# Reshaping a minibinder's interface with a bacterial NTF2 fold protein

The target is a bacterial NTF2 fold domain-containing protein, possibly a single domain of it. Its site consists mostly of loops that mix aromatic and acidic side chains.

Target sequence: MSYIAKITESIHYEVYKEYEAVLLKIKSSERIVIIGDFYGDVEKVIISPKEEYCIMAGCGVIVYYLKEPFAPYDYKKKTGQWKEWYRTGDIWIESVMLDRNNHLVVKMENGNISKIKLI

Starting binder, a helical protein of 93 residues: DAEEARRLLEKILSMSDEELQEFMRNLLHDPEFQRYKSYLRAQRSSRRSLFEYVAAQVDRKILKWERKRNAGESVEEVVRRLKEFARRVLEAL

Backbone model:
């Protein structure tokens, strides 16, 4: 038994969650790729307006870059396909805001604020 | 299992907002639940059972509830969102 819910959509992509896993569907090829996972669920997903990356926030932040090879997310690996921050399990993101310069403003639930350059 | 998850979700929906807050407070101080959440947090990228999925969300909401309460902020949204979560999962079953 599995629970799958659609989170958001853009022109070329759809984002779903299956329990705590976050799945990307590439509409043109019907490919489905795991792009993240989050203890306690992902709480916010933003596909950048130019479809260059997908921001996921919850217990930490994952940014998945929307280009080939669309490697499946694996927290044990380090690749150029994604970057992640605050993934120690005790840091929860209150809000995220993407600005026009591809900077992500991250507000953590403990009150800390950081700014991350994505491109 | 699925049946145990369903019972927990139904219990959450049956409680008043005040009862649900007491439930969350009791879990926050329950050593058995604390050990269980440590297990869940270590089990990254594993496919979860429905009950494990629900339990992780309850843990998440307890954390938000505790932080807001300690900060003197309103907890009404956290309580509402937990009930909304329970309703949505039950409807998807």
């Amino acid at each position: 038994m599995s629970y799958i819910a659609k989170i958001t959509e853009s022109i070329h992509y759809e984002v779903y969650k299956e329990y705590e896993a976050v799945l990307l569907k590439i509409k043109s090829s019907e490919r489905i790729v795991i792009i993240g996972d989050f203890y306690g669920d992902v709480e916010k997903v933003i596909i950048s307006p130019k479809e260059e990356y997908c921001i996921m926030a919850g217990c930490g932040v994952i940014v998945y870059y929307l280009k080939e090879p669309f490697a499946p997310y694996d927290y044990k690996k380090k690749t150029g396909q994604w970057k992640e921050w605050y993934r120690t399990g005790d840091i929860w993101i209150e809000s995220v805001m993407l600005d026009r310069n591809n900077h992500l403003v991250v507000k953590m639930e403990n009150g800390n604020i950081s700014k991350i350059k994505l491109i | 299992d699925a049946e145990e998850a369903r019972r927990l979700l139904e219990k959450i929906l049956s409680m008043s907002d005040e009862e649900l807050q007491e439930f969350m407070r009791n879990l926050l101080h329950d050593p058995e639940f604390q050990r269980y959440k440590s297990y869940l947090r270590a089990q990254r990228s594993s496919r979860r059972s429905l009950f494990e999925y629900v339990a992780a969300q309850v843990d998440r909401k307890i954390l938000k509830w505790e932080r807001k309460r300690n900060a003197g902020e309103s907890v009404e949204e956290v309580v509402r969102r937990l009930k909304e979560f329970a309703r949505r999962v039950l409807e998807a079953l």

All structures and changes in binding described here are computed predictions, not measurements.

The binder's fourth helix lies along the site. Its Tyr53 sits among target Tyr3, Tyr19, Glu20 and Asp41, while Arg60, Lys64 and Arg67 face target Glu43 and Glu109. Each step mutates the working design, the best so far, and is compared with it. Residues belong to the binder unless labelled as the target's.

## 1. Arg44→Leu, Tyr53→Glu, Gln57→Arg

Together, Arg44→Leu, Tyr53→Glu and Gln57→Arg are predicted to be strongly deleterious. Originally, Arg44 rests on target Tyr75, Tyr53 hydrogen-bonds to target Lys17 and Asp41, and Gln57 bonds to the backbone of target Gly40. The variant cannot be placed reliably. Swapping a ring for a carboxylate between two target acids is one plausible cause.

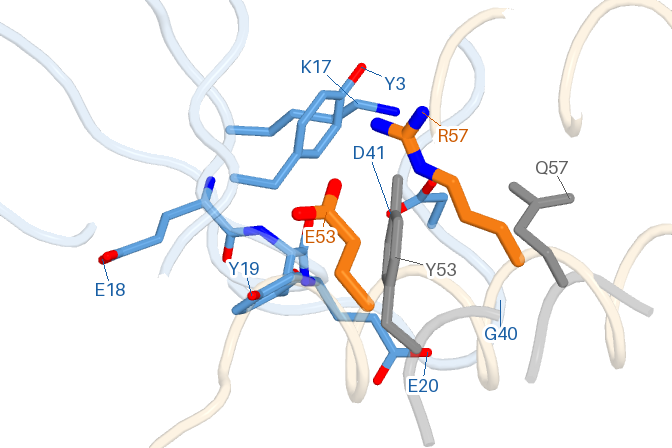
Tyr53→Glu and Gln57→Arg overlaid on the earlier pose, old side chains gray and new orange, with target residues including Tyr19, Glu20 and Asp41 in blue. The close-ups each come from a single predicted structure, whose polar contacts are dashed; some don't hold up in repeat predictions, and the text doesn't count them.

## 2. Tyr53→Ala, Lys64→His, Arg67→Tyr

With Tyr53→Ala, Lys64→His and Arg67→Tyr, the design is less likely to bind, by the model. Its pose is uncertain. Losing the ring may matter, as may losing the positive charges that pair with target Glu43 and Glu109.

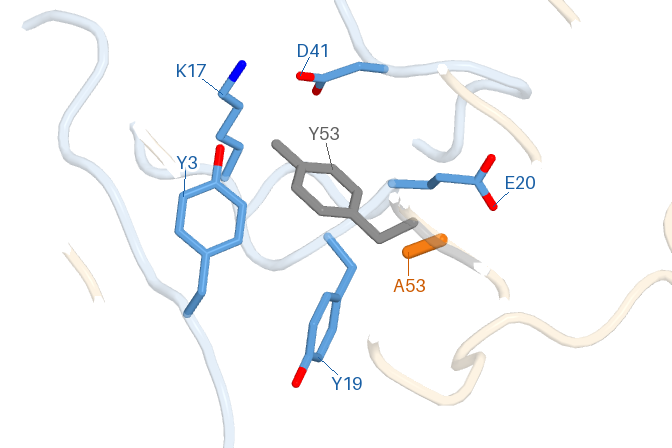
Tyr53→Ala with target Tyr3, Tyr19, Glu20 and Asp41.

## 3. Leu40→Phe, Arg44→Lys, Arg47→Ile

Leu40→Phe, Arg44→Lys and Arg47→Ile make predicted binding much less likely. Beforehand, Leu40 in the third helix touches target Tyr39, Arg44 in the following loop touches target Tyr75, and Arg47 has no stable partner. No trustworthy pose emerges, so the cause stays open.

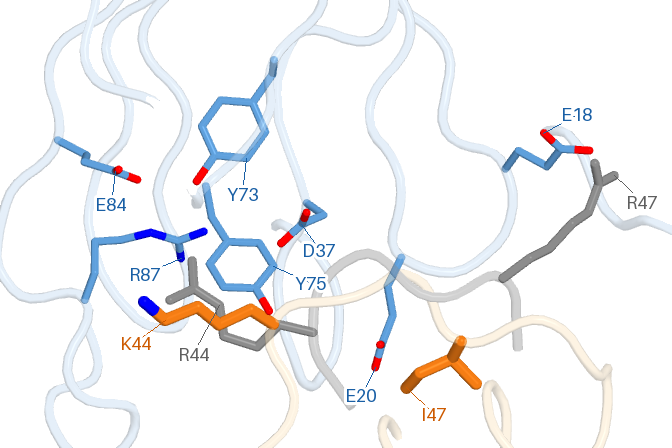
Arg44→Lys and Arg47→Ile overlaid on the earlier pose, with target Glu20, Asp37 and Tyr75.

## 4. Arg44→Lys, Gln57→Ser, Lys64→Glu

The combination of Arg44→Lys, Gln57→Ser and Lys64→Glu is predicted to be neutral and is not kept. Lys44 still leans on target Tyr75, but Ser57 loses the bond to target Gly40, and Glu64 sits near the like charge of target Glu109. Lys61 takes over the salt bridge to target Glu43, which may compensate.

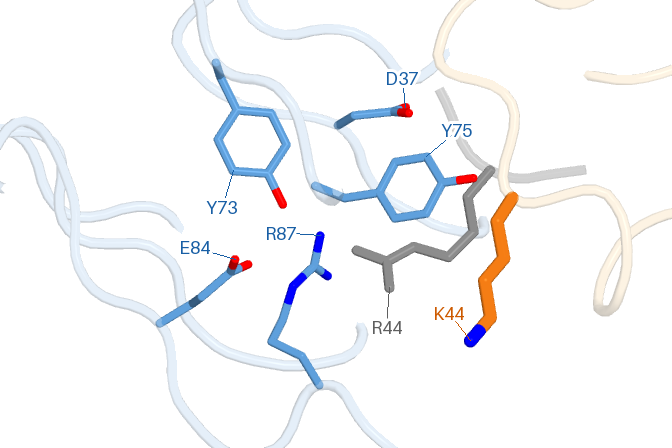
Arg44→Lys with target Tyr75 and Arg87.

## 5. Arg60→Met

Arg60→Met leaves predicted binding about the same, so arginine stays. Methionine lies against target Gly40, giving up salt bridges to target Glu43 and Glu109 and contact with target Trp92. Lys64 now meets that tryptophan, perhaps offsetting the loss.

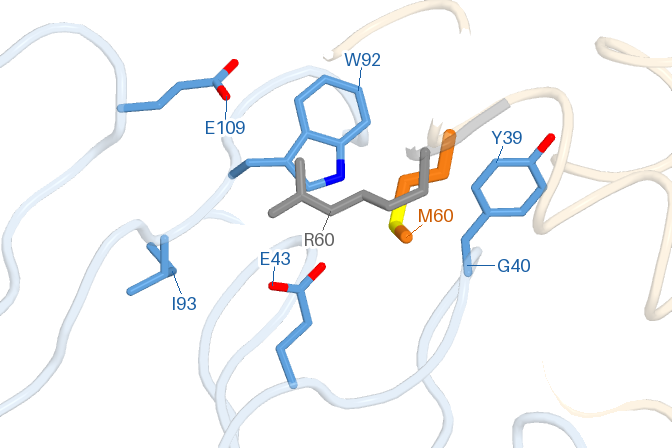
Arg60→Met with target Gly40, Glu43, Trp92 and Glu109.

## 6. Leu63→Gln

Leu63→Gln is predicted to be strongly beneficial and enters the working design. Leucine, in the fourth helix, simply rests against target Trp92. Glutamine keeps that contact and adds hydrogen bonds to target Asp90 and Trp92, while Lys37 and Arg41 gain polar contacts with the same target loop. An amide probably suits this partly polar surface better than a hydrocarbon does.

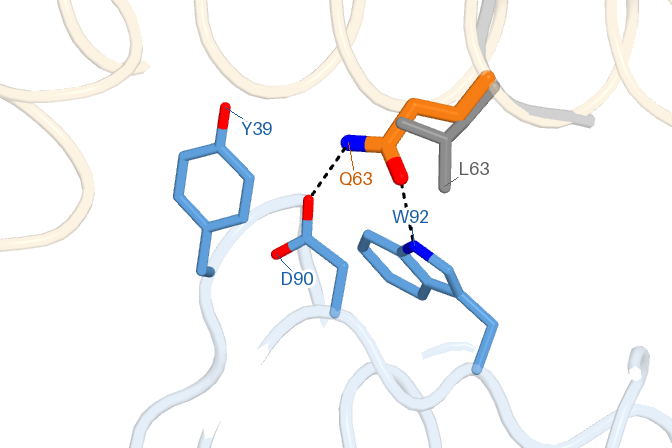
Leu63→Gln with target Tyr39, Asp90 and Trp92.

## 7. Ser45→Ala, Ala56→Ser, Gln57→Thr

Adding Ser45→Ala, Ala56→Ser and Gln57→Thr makes the design more likely to bind, by the model, and all three are carried forward. Ala45 gains contact with target Asp37. Ser56 stays against target Tyr39 and adds a hydrogen bond to target Glu20, while Thr57 bonds to the target backbone at Asp41 instead of Gly40. Small hydroxyl side chains may suit this close approach, although Lys37 and Arg41 lose their polar links to the target.

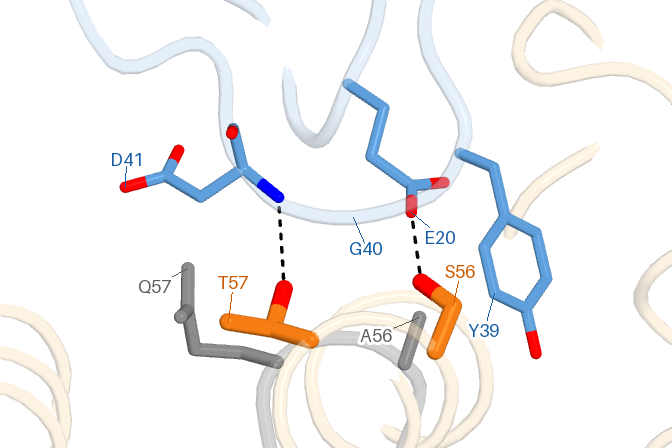
Ala56→Ser and Gln57→Thr with target Glu20, Tyr39, Gly40 and Asp41.

## 8. Ala2→Glu, His29→Asn, Arg47→Asp

The prediction for Ala2→Glu, His29→Asn and Arg47→Asp is strongly deleterious. None of these positions holds a lasting target contact before or after, so their contacts offer no explanation. Added negative charge may disfavor an acidic site, and Arg60 loses its bonds to target Glu43 and Gly58.

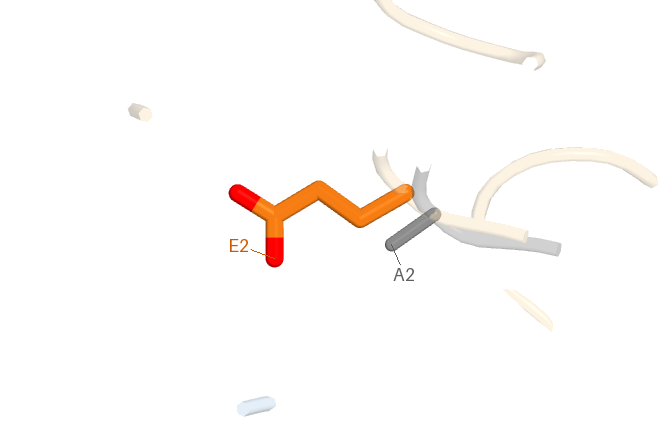
Ala2→Glu, with no target residue near enough to draw.

## 9. Ser49→Thr, Ile62→Val

Ser49→Thr and Ile62→Val are neutral in the model and are set aside. Both are conservative: position 49 still only grazes target Tyr19, and position 62 still has no stable target partner. Arg60 loses its salt bridge to target Glu43 without evident cost.

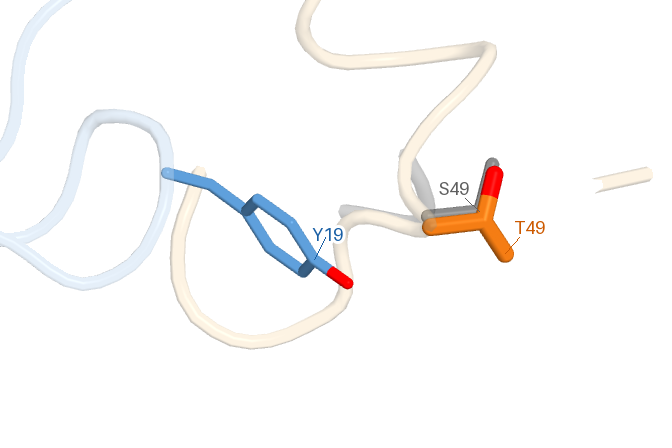
Ser49→Thr with target Tyr19.

## 10. Arg41→Met, Ala45→Ser

With Arg41→Met and the reversion Ala45→Ser, modelled binding is about as likely as before, and the working design stands. Methionine lies on target Tyr39 as arginine does, suggesting that this contact needs no charge. Ser45 only brushes target Asp37, which alanine meets more fully.

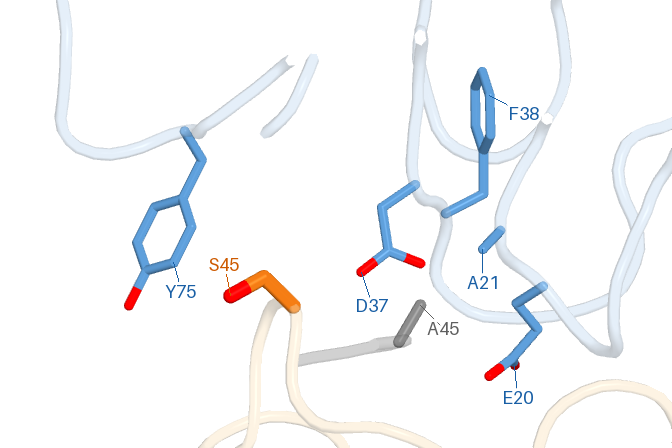
Ala45→Ser with target Asp37 and Tyr75.

## 11. Leu40→Tyr, Tyr53→His, Ser56→His

Leu40→Tyr, Tyr53→His and Ser56→His are jointly predicted to be deleterious. Both histidines keep their predecessors' contacts, and Tyr40 adds packing against target Phe38 and a bond to the backbone of target Tyr39. However, Arg41 leaves target Tyr39 and Arg48 leaves target Glu20. The bulkier residues at 40 and 56 may displace useful neighbors.

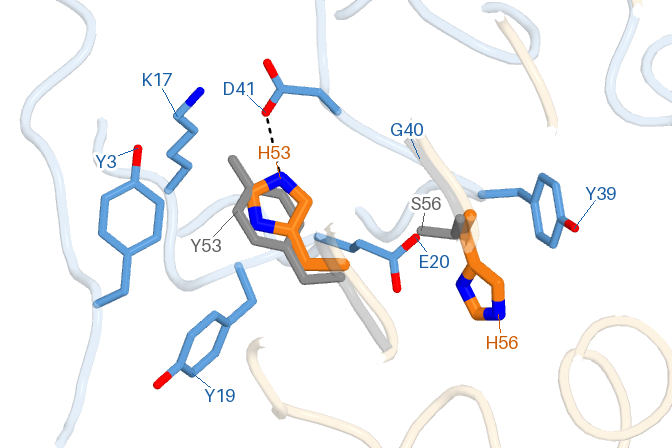
Tyr53→His and Ser56→His with target Tyr19, Glu20, Tyr39 and Asp41.

## 12. Leu50→Met, Thr57→Arg, Arg67→His

After Leu50→Met, Thr57→Arg and Arg67→His, the design is far less likely to bind, by the model. Met50 adds contact with target Tyr3, and position 67 shifts from target Trp92 to Glu109. Arg57 pairs with target Glu43 and moves its backbone bond from target Asp41 to Gly40. Meanwhile, Phe85 loses target Asp41 and Arg60 loses target Gly58, so a long arginine may disturb the surrounding fit.

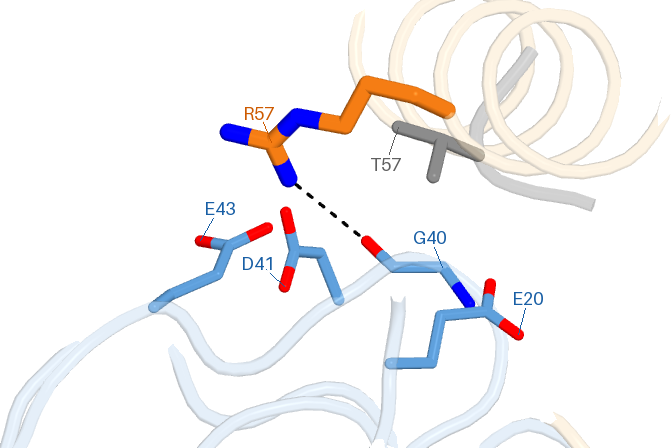
Thr57→Arg with target Gly40, Asp41 and Glu43.

## 13. Thr57→Ile

Thr57→Ile alone is predicted to be deleterious. Isoleucine is branched like threonine and sits against target Gly40 and Asp41, but it has no hydroxyl, and the backbone hydrogen bond disappears. That bond probably contributes, although contacts at Arg60 and Gln63 also shift.

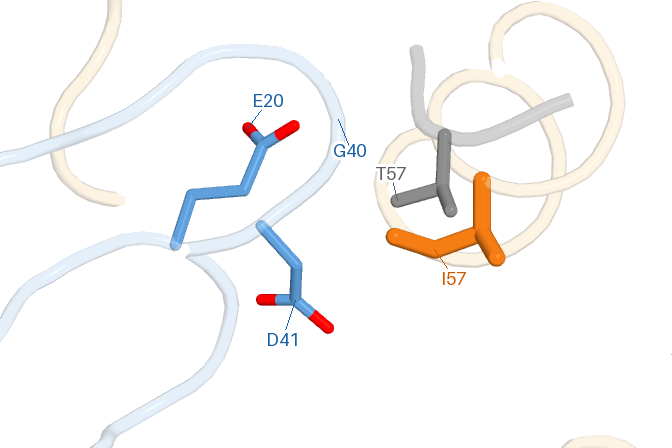
Thr57→Ile with target Glu20, Gly40 and Asp41.

## 14. Arg60→Ala

Arg60→Ala makes binding much less likely in the model. Alanine touches target Gly40 and Trp92 but loses target Glu43, Gly58 and Cys59, while Thr57 and Phe85 both release target Asp41. Since methionine is tolerated in the earlier design of step 5, length may matter more here than charge.

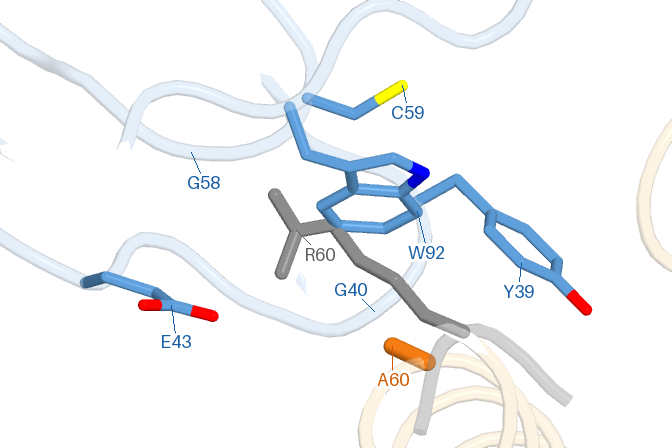
Arg60→Ala with target Glu43, Gly58, Cys59 and Trp92.

## 15. Lys64→Arg, Arg88→Lys

Lys64→Arg with Arg88→Lys is predicted to be beneficial, and both join the working design. Like lysine, Arg64 meets target Trp92 and Glu109, but it also pairs with target Glu43 and bonds to the backbone of target Ile93. Arg60 gives up its bonds to target Glu43 and Gly58. Lys88 only skims target Tyr3, so the broad guanidinium group of Arg64 is the likelier contributor, though neither mutation is tested alone.

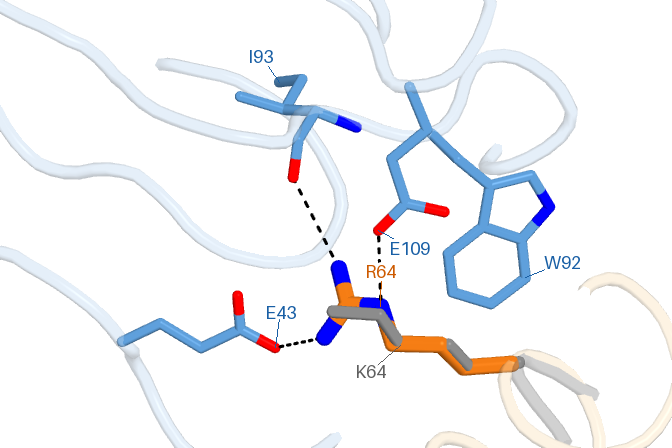
Lys64→Arg with target Glu43, Trp92, Ile93 and Glu109.

## 16. Val89→Arg

The model finds Val89→Arg strongly deleterious. Valine, in the fifth helix, nestles against target Tyr3, whereas arginine brings positive charge close to target Lys17. Tyr53 also loses target Tyr3, and Thr57 loses target Asp41. Repulsion and disrupted packing seem to outweigh new salt bridges elsewhere.

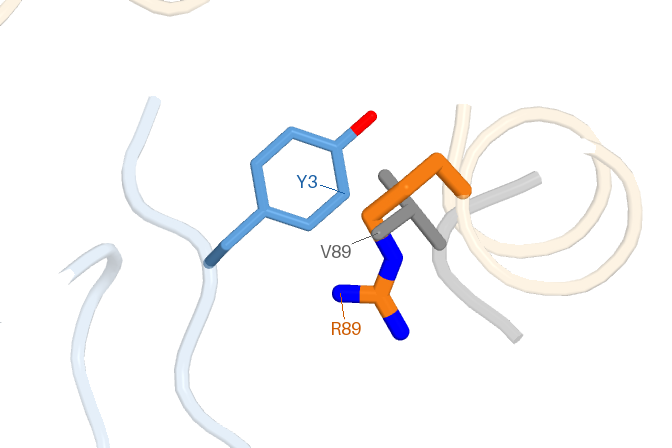
Val89→Arg with target Tyr3.

## 17. Arg64→Gln, Phe85→Ile

Arg64→Gln and Phe85→Ile leave the design far less likely to bind, by the model. Uncharged Gln64 loses arginine's network and scarcely reaches target Glu43. Ile85 lacks the phenylalanine's contact with target Asp41, from which Thr57 also detaches. Either mutation, or both, could be responsible.

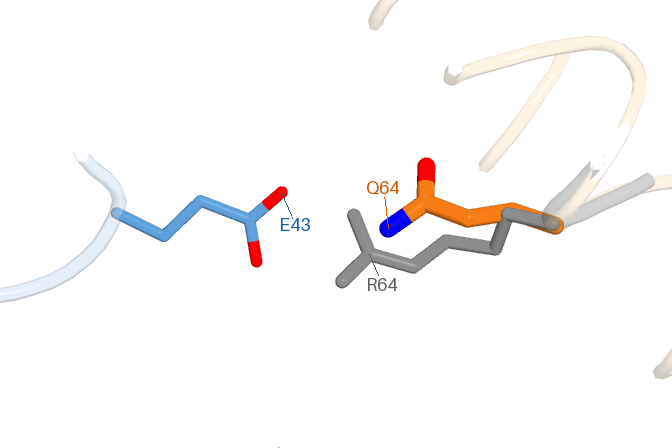
Arg64→Gln with target Glu43, the old binder overlaid on the new pose.

## The resulting design

The best design comes from step 15 and carries Ser45→Ala, Ala56→Ser, Gln57→Thr, Leu63→Gln, Lys64→Arg and Arg88→Lys. It is predicted to be far more likely to bind than the starting binder, and its interface is modelled with confidence.

Final sequence: DAEEARRLLEKILSMSDEELQEFMRNLLHDPEFQRYKSYLRAQRASRRSLFEYVASTVDRKIQRWERKRNAGESVEEVVRRLKEFARKVLEAL

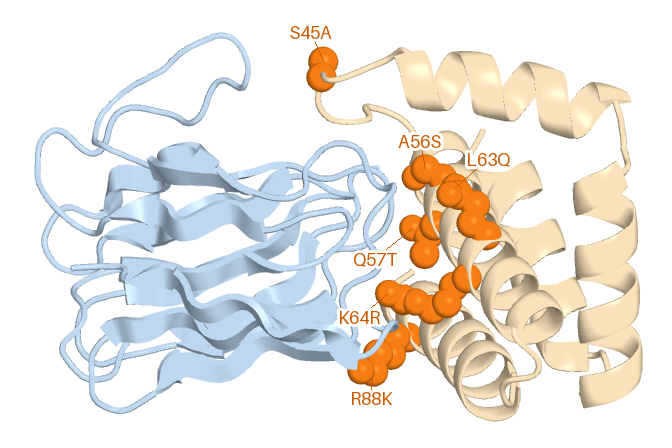
The final complex, target pale blue and binder pale orange, with side chains that differ from the start as orange spheres.

## What this target wants from a binder

The predictions favor an interface carried by the binder's fourth helix. At one end, Tyr53 sets an aromatic ring among target Tyr3, Tyr19, Glu20 and Asp41. Every variant replacing it fares worse, though each carries other mutations too. In the middle, small hydroxyl side chains at 56 and 57 bond to target Glu20 and the Asp41 backbone, with the clearer evidence for threonine at 57.

Around target Trp92, the model favors a long side chain at 60, glutamine at 63 and probably arginine at 64, spanning target Glu43 and Glu109. Gln63 gives the clearest gain, although only its packing persists in the final structure. From the fifth helix, nonpolar Phe85 and Val89 lend support against target Asp41 and Tyr3.

The predictions argue against shrinking position 60 to alanine, putting isoleucine at 57 or placing positive charge at 89 near target Lys17. More tentatively, they discourage crowding positions 56 and 57 or adding several acids, even outside the interface.